# A nanobody against a LytR/AlgR family response regulator

Exposed hydrocarbon, bare backbone and positive charge sit close together on this site. A binder has to cover the first, offer hydrogen bonds to the second and accommodate the third, all within one small surface. The target is a LytR/AlgR family response regulator transcription factor from Hymenobacter, possibly a single domain of it, and the binder is a 117-residue nanobody.

Target sequence: MRVMPADILYIEGLKDYVKVRLPSQLRPLRAPISLRSMEGKLPAGKFMRIHRSYIVGLDHVAAVGRCKCAPKPRP

Starting nanobody: QVQLQESGGGLVQPGGSLRLSCAASGFSSSFSDERWYRQAPGEEREFVAFIFDLFGIINYADSVKGRFTISRDNGKNTLYLQMNSLKPEDTAVYFCVATYDYDGYSWGQGTQVTVSS

This is the structural model for those sequences.
């Protein structure tokens, strides 16, 4: 199955494989490689390792000013 | 047990707006990816919107970009879909879903949205 990098929402790393999350399906794609190895295969500037176990697709990072502008009331 | 409950559907004219809600109970959904899917009669379910709030990532289907906004209120453990500029092709049952470990997921029961002139 061919996966376009822009379709990758995020990647979760487990000890001996990764889960690749896509919008088109709920079940992740699984690949028997490490998150470190996957990181080396991804297009530069399109992905960011944000945690020891997660890589996110930068195309999907929410724009500045979205949803954070409304103050919540506090009694 | 995880439960999701949608609300906010209804009948609206083209160009109108609706806001759907999905209340979660049984766990905090801020730690999972959450999505809206929709299904028209006789069609397969299709992706609408995605949020993983912990990491600040959001995605939309091309057909709804610029018209729909996904968000959540962590205090209420509730997922929202603000739908503006509605079109007849948006008519469907809308489902919220949260995905969990081991390819597990929980679906809501769905809420009907009908856009008709």
């Amino acid at each position: 199955m061919r996966v376009m990098p822009a379709d990758i929402l995020y990647i979760e790393g487990l000890k001996d494989y990764v889960k690749v999350r896509l919008p088109s399906q709920l079940r992740p794609l699984r690949a028997p490689i490490s998150l470190r190895s996957m990181e080396g295969k991804l297009p530069a500037g399109k992905f960011m390792r944000i945690h020891r176990s997660y890589i996110v697709g930068l195309d999907h990072v929410a724009a500045v000013g979205r949803c954070k502008c409304a103050p919540k009331p506090r009694p | 047990q995880v439960q999701l409950q949608e609300s906010g559907g209804g009948l609206v004219q083209p160009g109108g707006s609706l806001r759907l809600s999905c209340a979660a109970s049984g766990f905090s959904s801020s730690f999972s990816d959450e999505r809206w899917y929709r299904q028209a009669p006789g069609e397969e379910r299709e992706f609408v919107a995605f949020i993983f709030d912990l990491f600040g990532i959001i995605n939309y289907a091309d057909s709804v970009k610029g018209r729909f906004t996904i968000s959540r209120d962590n205090g209420k453990n509730t997922l929202y879909l603000q739908m503006n500029s509605l079109k007849p092709e948006d008519t469907a049952v809308y489902f919220c879903v949260a995905t969990y470990d081991y390819d597990g997921y929980s679906w809501g029961q769905g809420t009907q949205v009908t856009v008709s002139s």

All structures and binding changes here come from computer prediction, not measurement. Residues are numbered sequentially along each chain, not by an antibody scheme. Every mutation is in the binder, and each variant is built on and compared with the current lead, initially the starting nanobody.

## Around the target's Y10 and L26

I57V shortens a CDR2 side chain that rests against target Y10, V56 and H60. Under I57V, predicted binding is essentially unaffected, and the lead keeps isoleucine. Valine gives up Y10 but still reaches V56 and H60, so a smaller branched side chain appears to cover enough of this patch.

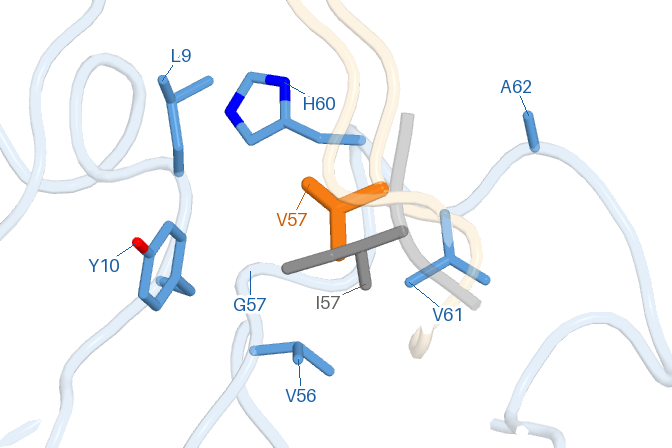
Close-up of I57V near target Y10, V56 and H60, with the old side chain gray, the new one orange and target residues blue. Throughout, dashed lines are the polar contacts of just the one model drawn; the text follows the consensus of the predictions, so the two can differ.

R35Y and D103G come together. Binder R35, in CDR1, hydrogen-bonds to the backbone of target L22 and Q25 and lies against L26, while D103, in CDR3, forms a salt bridge with target R30. It seems from the model that this variant binds about as strongly as the current lead, and neither mutation is kept. Tyrosine preserves those backbone bonds and the L26 contact, and adds contacts with target R21 and P23. Glycine only grazes target R27 and R30. A gain at one position could be masking a loss at the other.

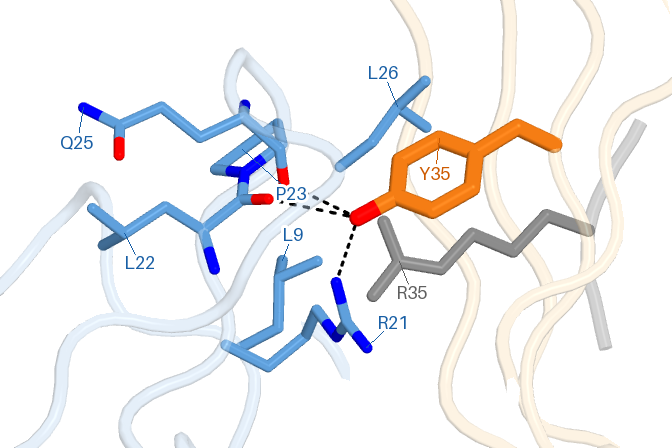
Close-up of R35Y with target R21, L22, P23, Q25 and L26.

Y105R replaces a CDR3 ring that leans on target L26. The prediction for Y105R: no real change in binding, so tyrosine stays. Arginine leaves L26 and sits near the like charge of target R27. Elsewhere, binder F31 meets target H51 and Y54, and binder D33 pairs with target R21, which may offset the cost.

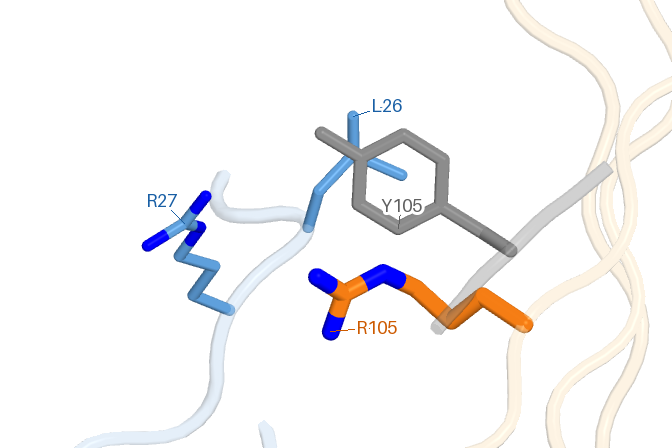
Close-up of Y105R with target L26 and R27.

V97F enlarges another CDR3 residue touching target L26. With V97F, the binder's predicted hold loosens, and the mutation is dropped. Phenylalanine still touches L26, but binder R35 loses that leucine and its bond to the target L22 backbone, and framework Y37 loses its bond to the target P23 backbone. The ring probably crowds its neighbors off the loop.

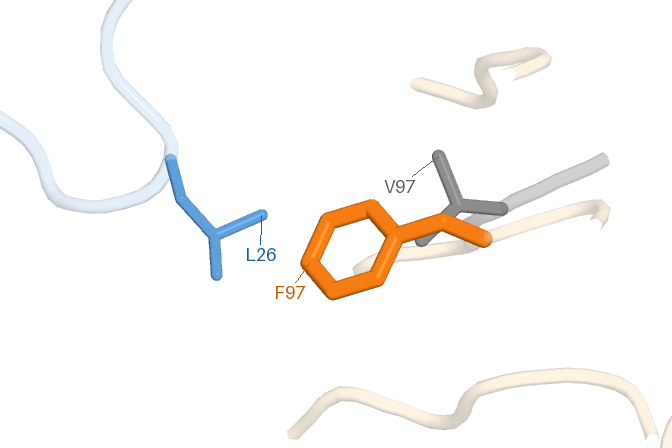
Close-up of V97F with target L26.

F31I and D33H both alter CDR1. Binder F31 has no persistent target contact, whereas D33 touches and hydrogen-bonds to target Y10. If the binder undergoes both mutations, its complex is expected to form more readily, and this variant becomes the current lead. I31 also stays clear of the target, but H33 lies against and hydrogen-bonds to both Y10 and target R21. Binder R35 adds a bond to the target P23 backbone, and binder Y37 switches to the backbone of S24. A polar ring spanning two target side chains is a plausible explanation, though the two mutations cannot be credited separately.

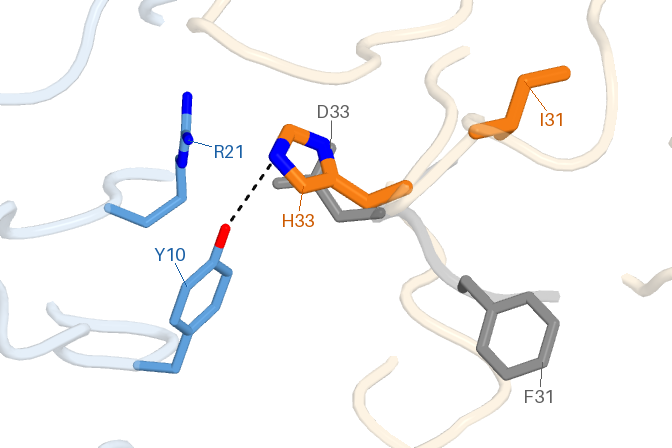
Close-up of D33H and F31I with target Y10 and R21.

## CDR2 and the target's strands

D53S and N59V change two polar residues. Binder D53 forms a salt bridge with target K68, and N59 touches target L9 and P23 while hydrogen-bonding to H60. Under this pair, predicted binding is far worse, and both are discarded. The model finds no reliable placement for the binder, so there are no new contacts to read. Serine lacks the charge and valine cannot make the side-chain hydrogen bond; either loss, or both, could be responsible.

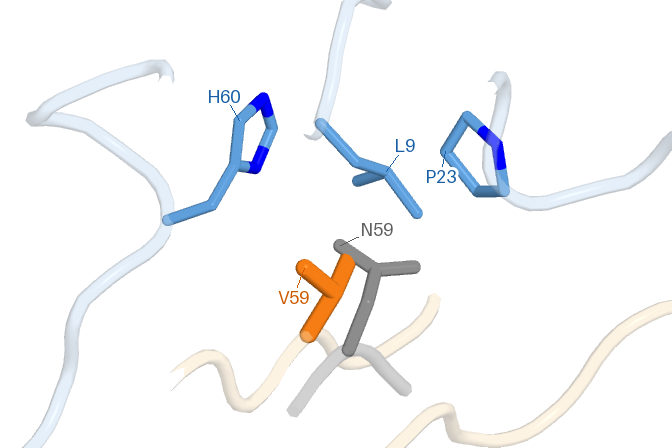
Close-up of N59V with target L9, P23 and H60.

L54R puts a charge where leucine only brushes target C69. It seems that the L54R variant binds more strongly than the current lead in the model, and it takes over as lead. Arginine makes only glancing contact with target H51 and Y54, so the contacts do not explain the gain. A largely exposed position may simply suit a polar side chain.

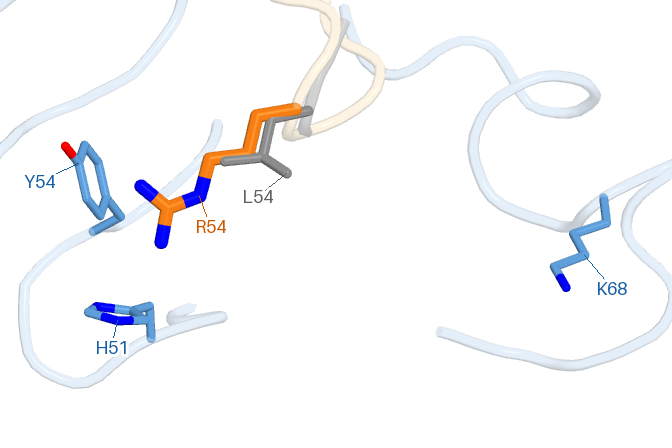
Close-up of L54R with target H51, Y54 and K68.

G56D adds a side chain to a residue whose backbone hydrogen-bonds to that of target A62. The computed verdict on G56D: binding stays about the same, and glycine remains. Aspartate keeps the bond and also touches A62. Because the bond uses only main-chain atoms, it can presumably survive a change of side chain.

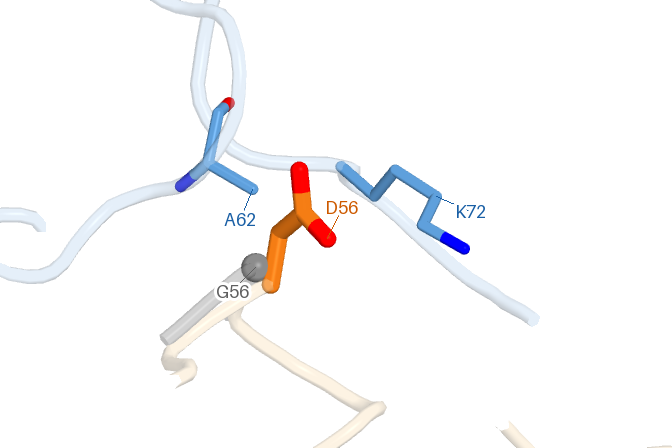
Close-up of G56D with target A62 and K72.

F50L trades an aromatic ring lying on target L9 for a smaller aliphatic group. With F50L, the modelled hold loosens sharply, and the lead is unchanged. Leucine still touches L9, but binder H33 loses its bond to target Y10 and binder D103 loses contact with target K19. The ring may brace the surrounding interface in a way that hydrophobicity alone does not.

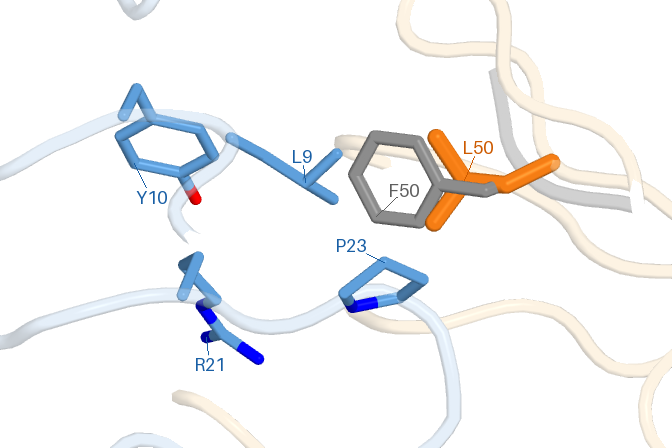
Close-up of F50L with target L9, Y10, R21 and P23.

## The L26 loop, the aromatic patch and CDR3

R35L replaces the arginine that now bonds to the backbone of target L22, P23 and Q25 and rests on L26. If the binder undergoes R35L, its complex is predicted to form less readily, so arginine stays. Leucine keeps the L26 contact but has no polar group for the backbone, and binder Y37 and F47 both lose target S24. Since tyrosine retained bonds to this loop, the likely requirement is a long-reaching hydrogen-bond donor, not necessarily a charge.

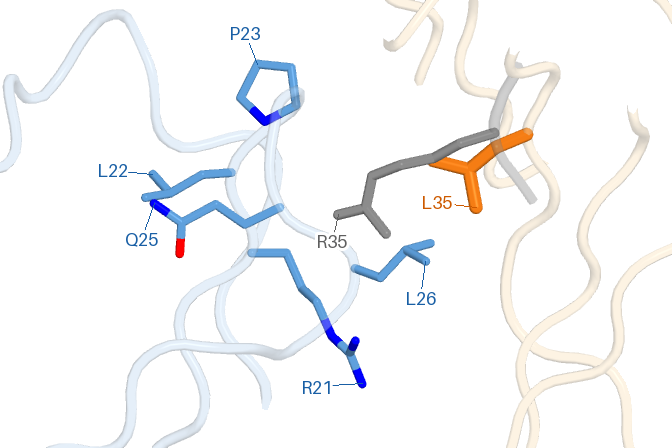
Close-up of R35L with target R21 and the loop residues L22, P23, Q25 and L26.

F52I changes the CDR2 ring that sits against target Y10. Under F52I, computed binding is much worse, and the mutation is set aside. No dependable bound arrangement emerges. Isoleucine is hydrophobic too, but its branched shape is probably a poor substitute for a flat ring against tyrosine.

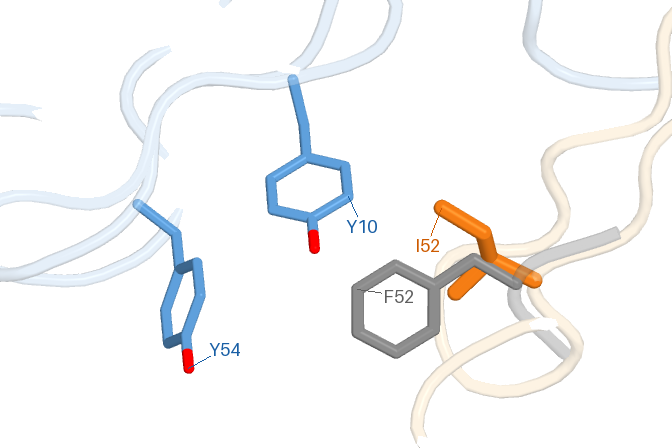
Close-up of F52I with target Y10 and Y54.

Y102D alters a CDR3 residue with no lasting target contact. It seems that the Y102D variant binds more strongly than the current lead, by prediction, and it becomes the new lead. Aspartate makes no lasting contact either, although binder F50 now touches target R21 and binder I58 touches target A62. The effect looks indirect, perhaps through loop shape or longer-range attraction to the basic target, and the contacts cannot settle which.

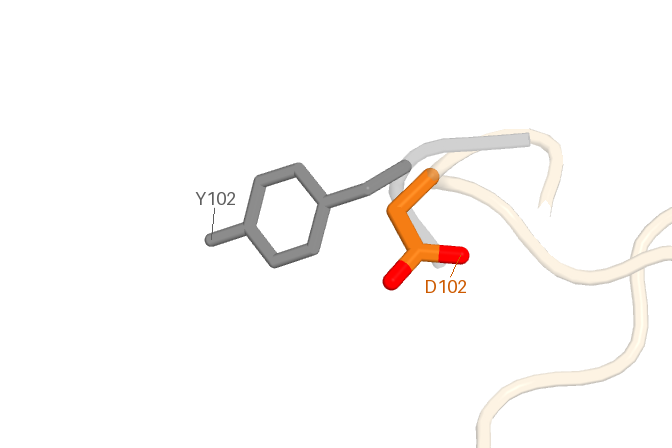
Close-up of Y102D, with no target residue near enough to be drawn.

F55L replaces a CDR2 ring lying against target I50 and Y54. The forecast for F55L: little difference in binding, so phenylalanine is retained. Leucine keeps Y54 and exchanges I50 for target Y10. Unlike binder position 50, this one appears content with an aliphatic side chain, perhaps because another surface is within reach.

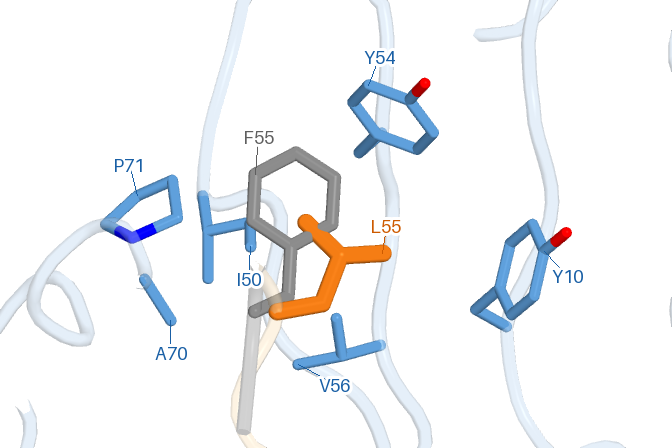
Close-up of F55L with target Y10, I50 and Y54.

Y105D puts an acid in place of the tyrosine on target L26. With Y105D, the binder's expected hold loosens, and the variant is not carried forward. Aspartate still touches L26, but binder V97 no longer does, and no salt bridge to target R27 appears. Arginine was tolerated here in an earlier lead, so the ring itself seems dispensable. A short, charged group may just be a poor neighbor for leucine.

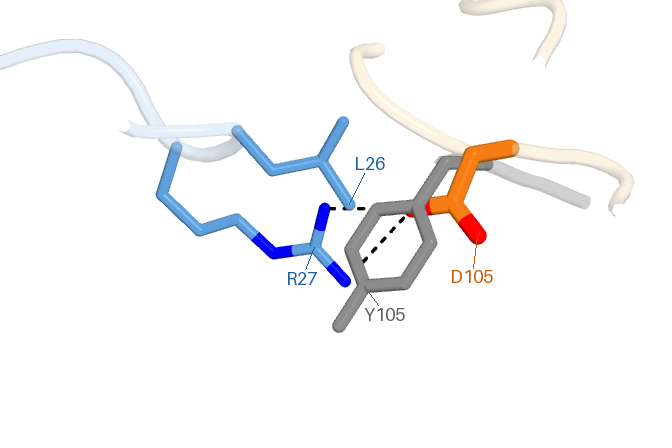
Close-up of Y105D with target L26 and R27.

## Backbone partners and the target's basic residues

I58T changes a CDR2 residue that touches target A62 and forms a main-chain hydrogen bond with target H60. If the binder undergoes I58T, the complex is predicted to form about as readily, and the lead keeps isoleucine. Threonine loses A62 but preserves the bond. As at binder position 56, the backbone seems to matter more than the side chain.

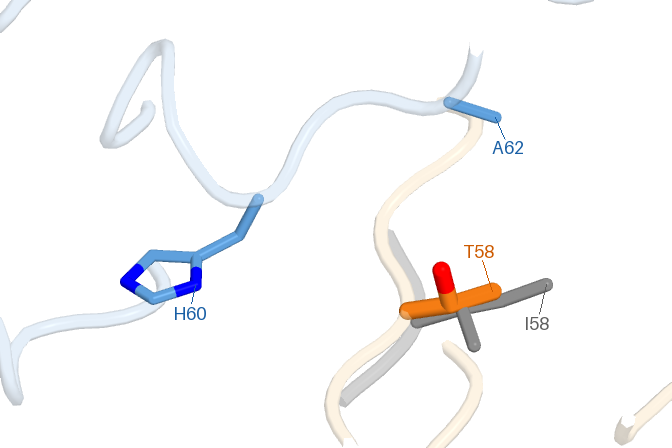
Close-up of I58T with target H60 and A62.

R35S shortens the arginine that bonds to the target's L22, P23 and Q25 backbone and covers L26, close to the like charge of target R21. Under R35S, modelled binding is far worse, and arginine is kept. Serine makes no sustained target contact, and binder V97 loses L26. Its hydroxyl is presumably too far away to help. This fits the series: tyrosine keeps both bonding and packing, leucine only packing, and serine neither.

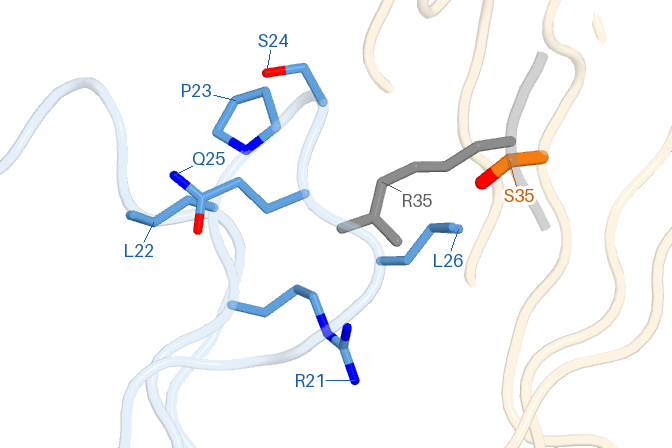
Close-up of R35S with target R21 and the loop from L22 to L26.

H33K replaces the histidine that hydrogen-bonds to target Y10 and lies against target R21. It seems that the H33K variant binds less strongly than the current lead in the model, so histidine stays. Lysine keeps both contacts but brings a positive charge next to R21, and binder D103 loses its salt bridge to target R30. Repulsion, which a mostly neutral histidine avoids, is the likely cause.

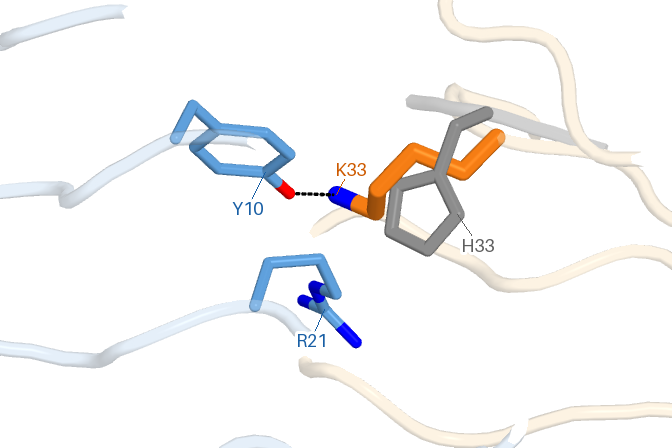
Close-up of H33K with target Y10 and R21.

D103K reverses the charge of a residue that now forms salt bridges with target K19, R21 and R30 and touches P28. The prediction for D103K: a much worse binder, and it is not adopted. Lysine holds no steady contact, probably because the three basic side chains repel it. Glycine was tolerated alongside R35Y when D103 bridged only R30, so reversing the charge may cost more than removing it.

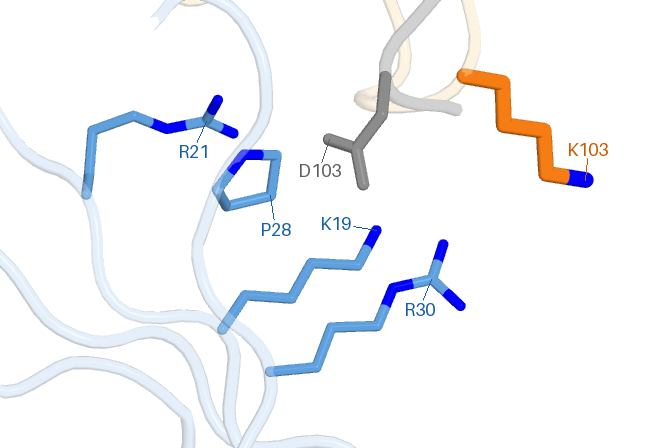
Close-up of D103K with target K19, R21, P28 and R30.

## What the target wants

The best design carries F31I, D33H, L54R and Y102D. It is predicted to bind far better than the starting nanobody, with a confidently modelled interface.

Final nanobody: QVQLQESGGGLVQPGGSLRLSCAASGFSSSISHERWYRQAPGEEREFVAFIFDRFGIINYADSVKGRFTISRDNGKNTLYLQMNSLKPEDTAVYFCVATYDDDGYSWGQGTQVTVSS

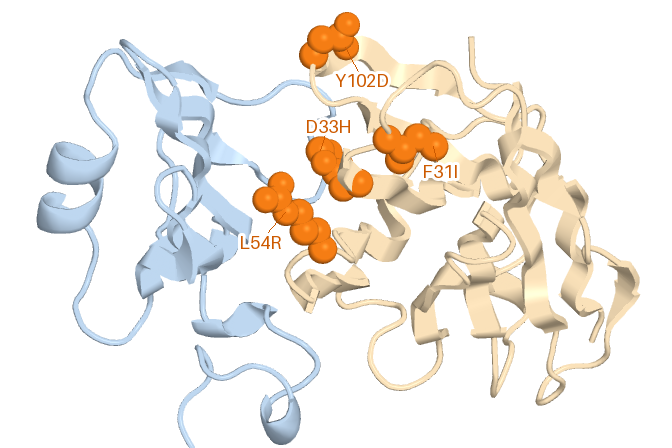
The whole final complex, with the target pale blue, the binder pale orange and side chains that differ from the start shown as orange spheres.

The predictions favor aromatic rings at binder positions 50 and 52, against target L9, R21, Y10 and Y54, with histidine at 33 linking Y10 and R21. The target's loop from L22 to L26 calls for a long hydrogen-bond donor at binder position 35, where arginine is the best-supported choice. Binder Y37, a compact V97, Y105 and W107 surround target L26. Aspartate at binder position 103 suits the target's K19, R21 and R30 cluster.

Along CDR2, the main-chain bonds from positions 56 and 58 survive the substitutions tried, and 55 and 57 accept smaller hydrophobic side chains. Binder D53 and N59 are best retained, although they were changed only together. Away from close contact, the predictions favor arginine at 54 and aspartate at 102, for reasons that remain unclear.

The changes to avoid in the binder, on these predictions, are positive charge at 33 or 103, aliphatic replacements at 50 or 52, a short or nonpolar residue at 35, a bulky ring at 97 and an acid at 105.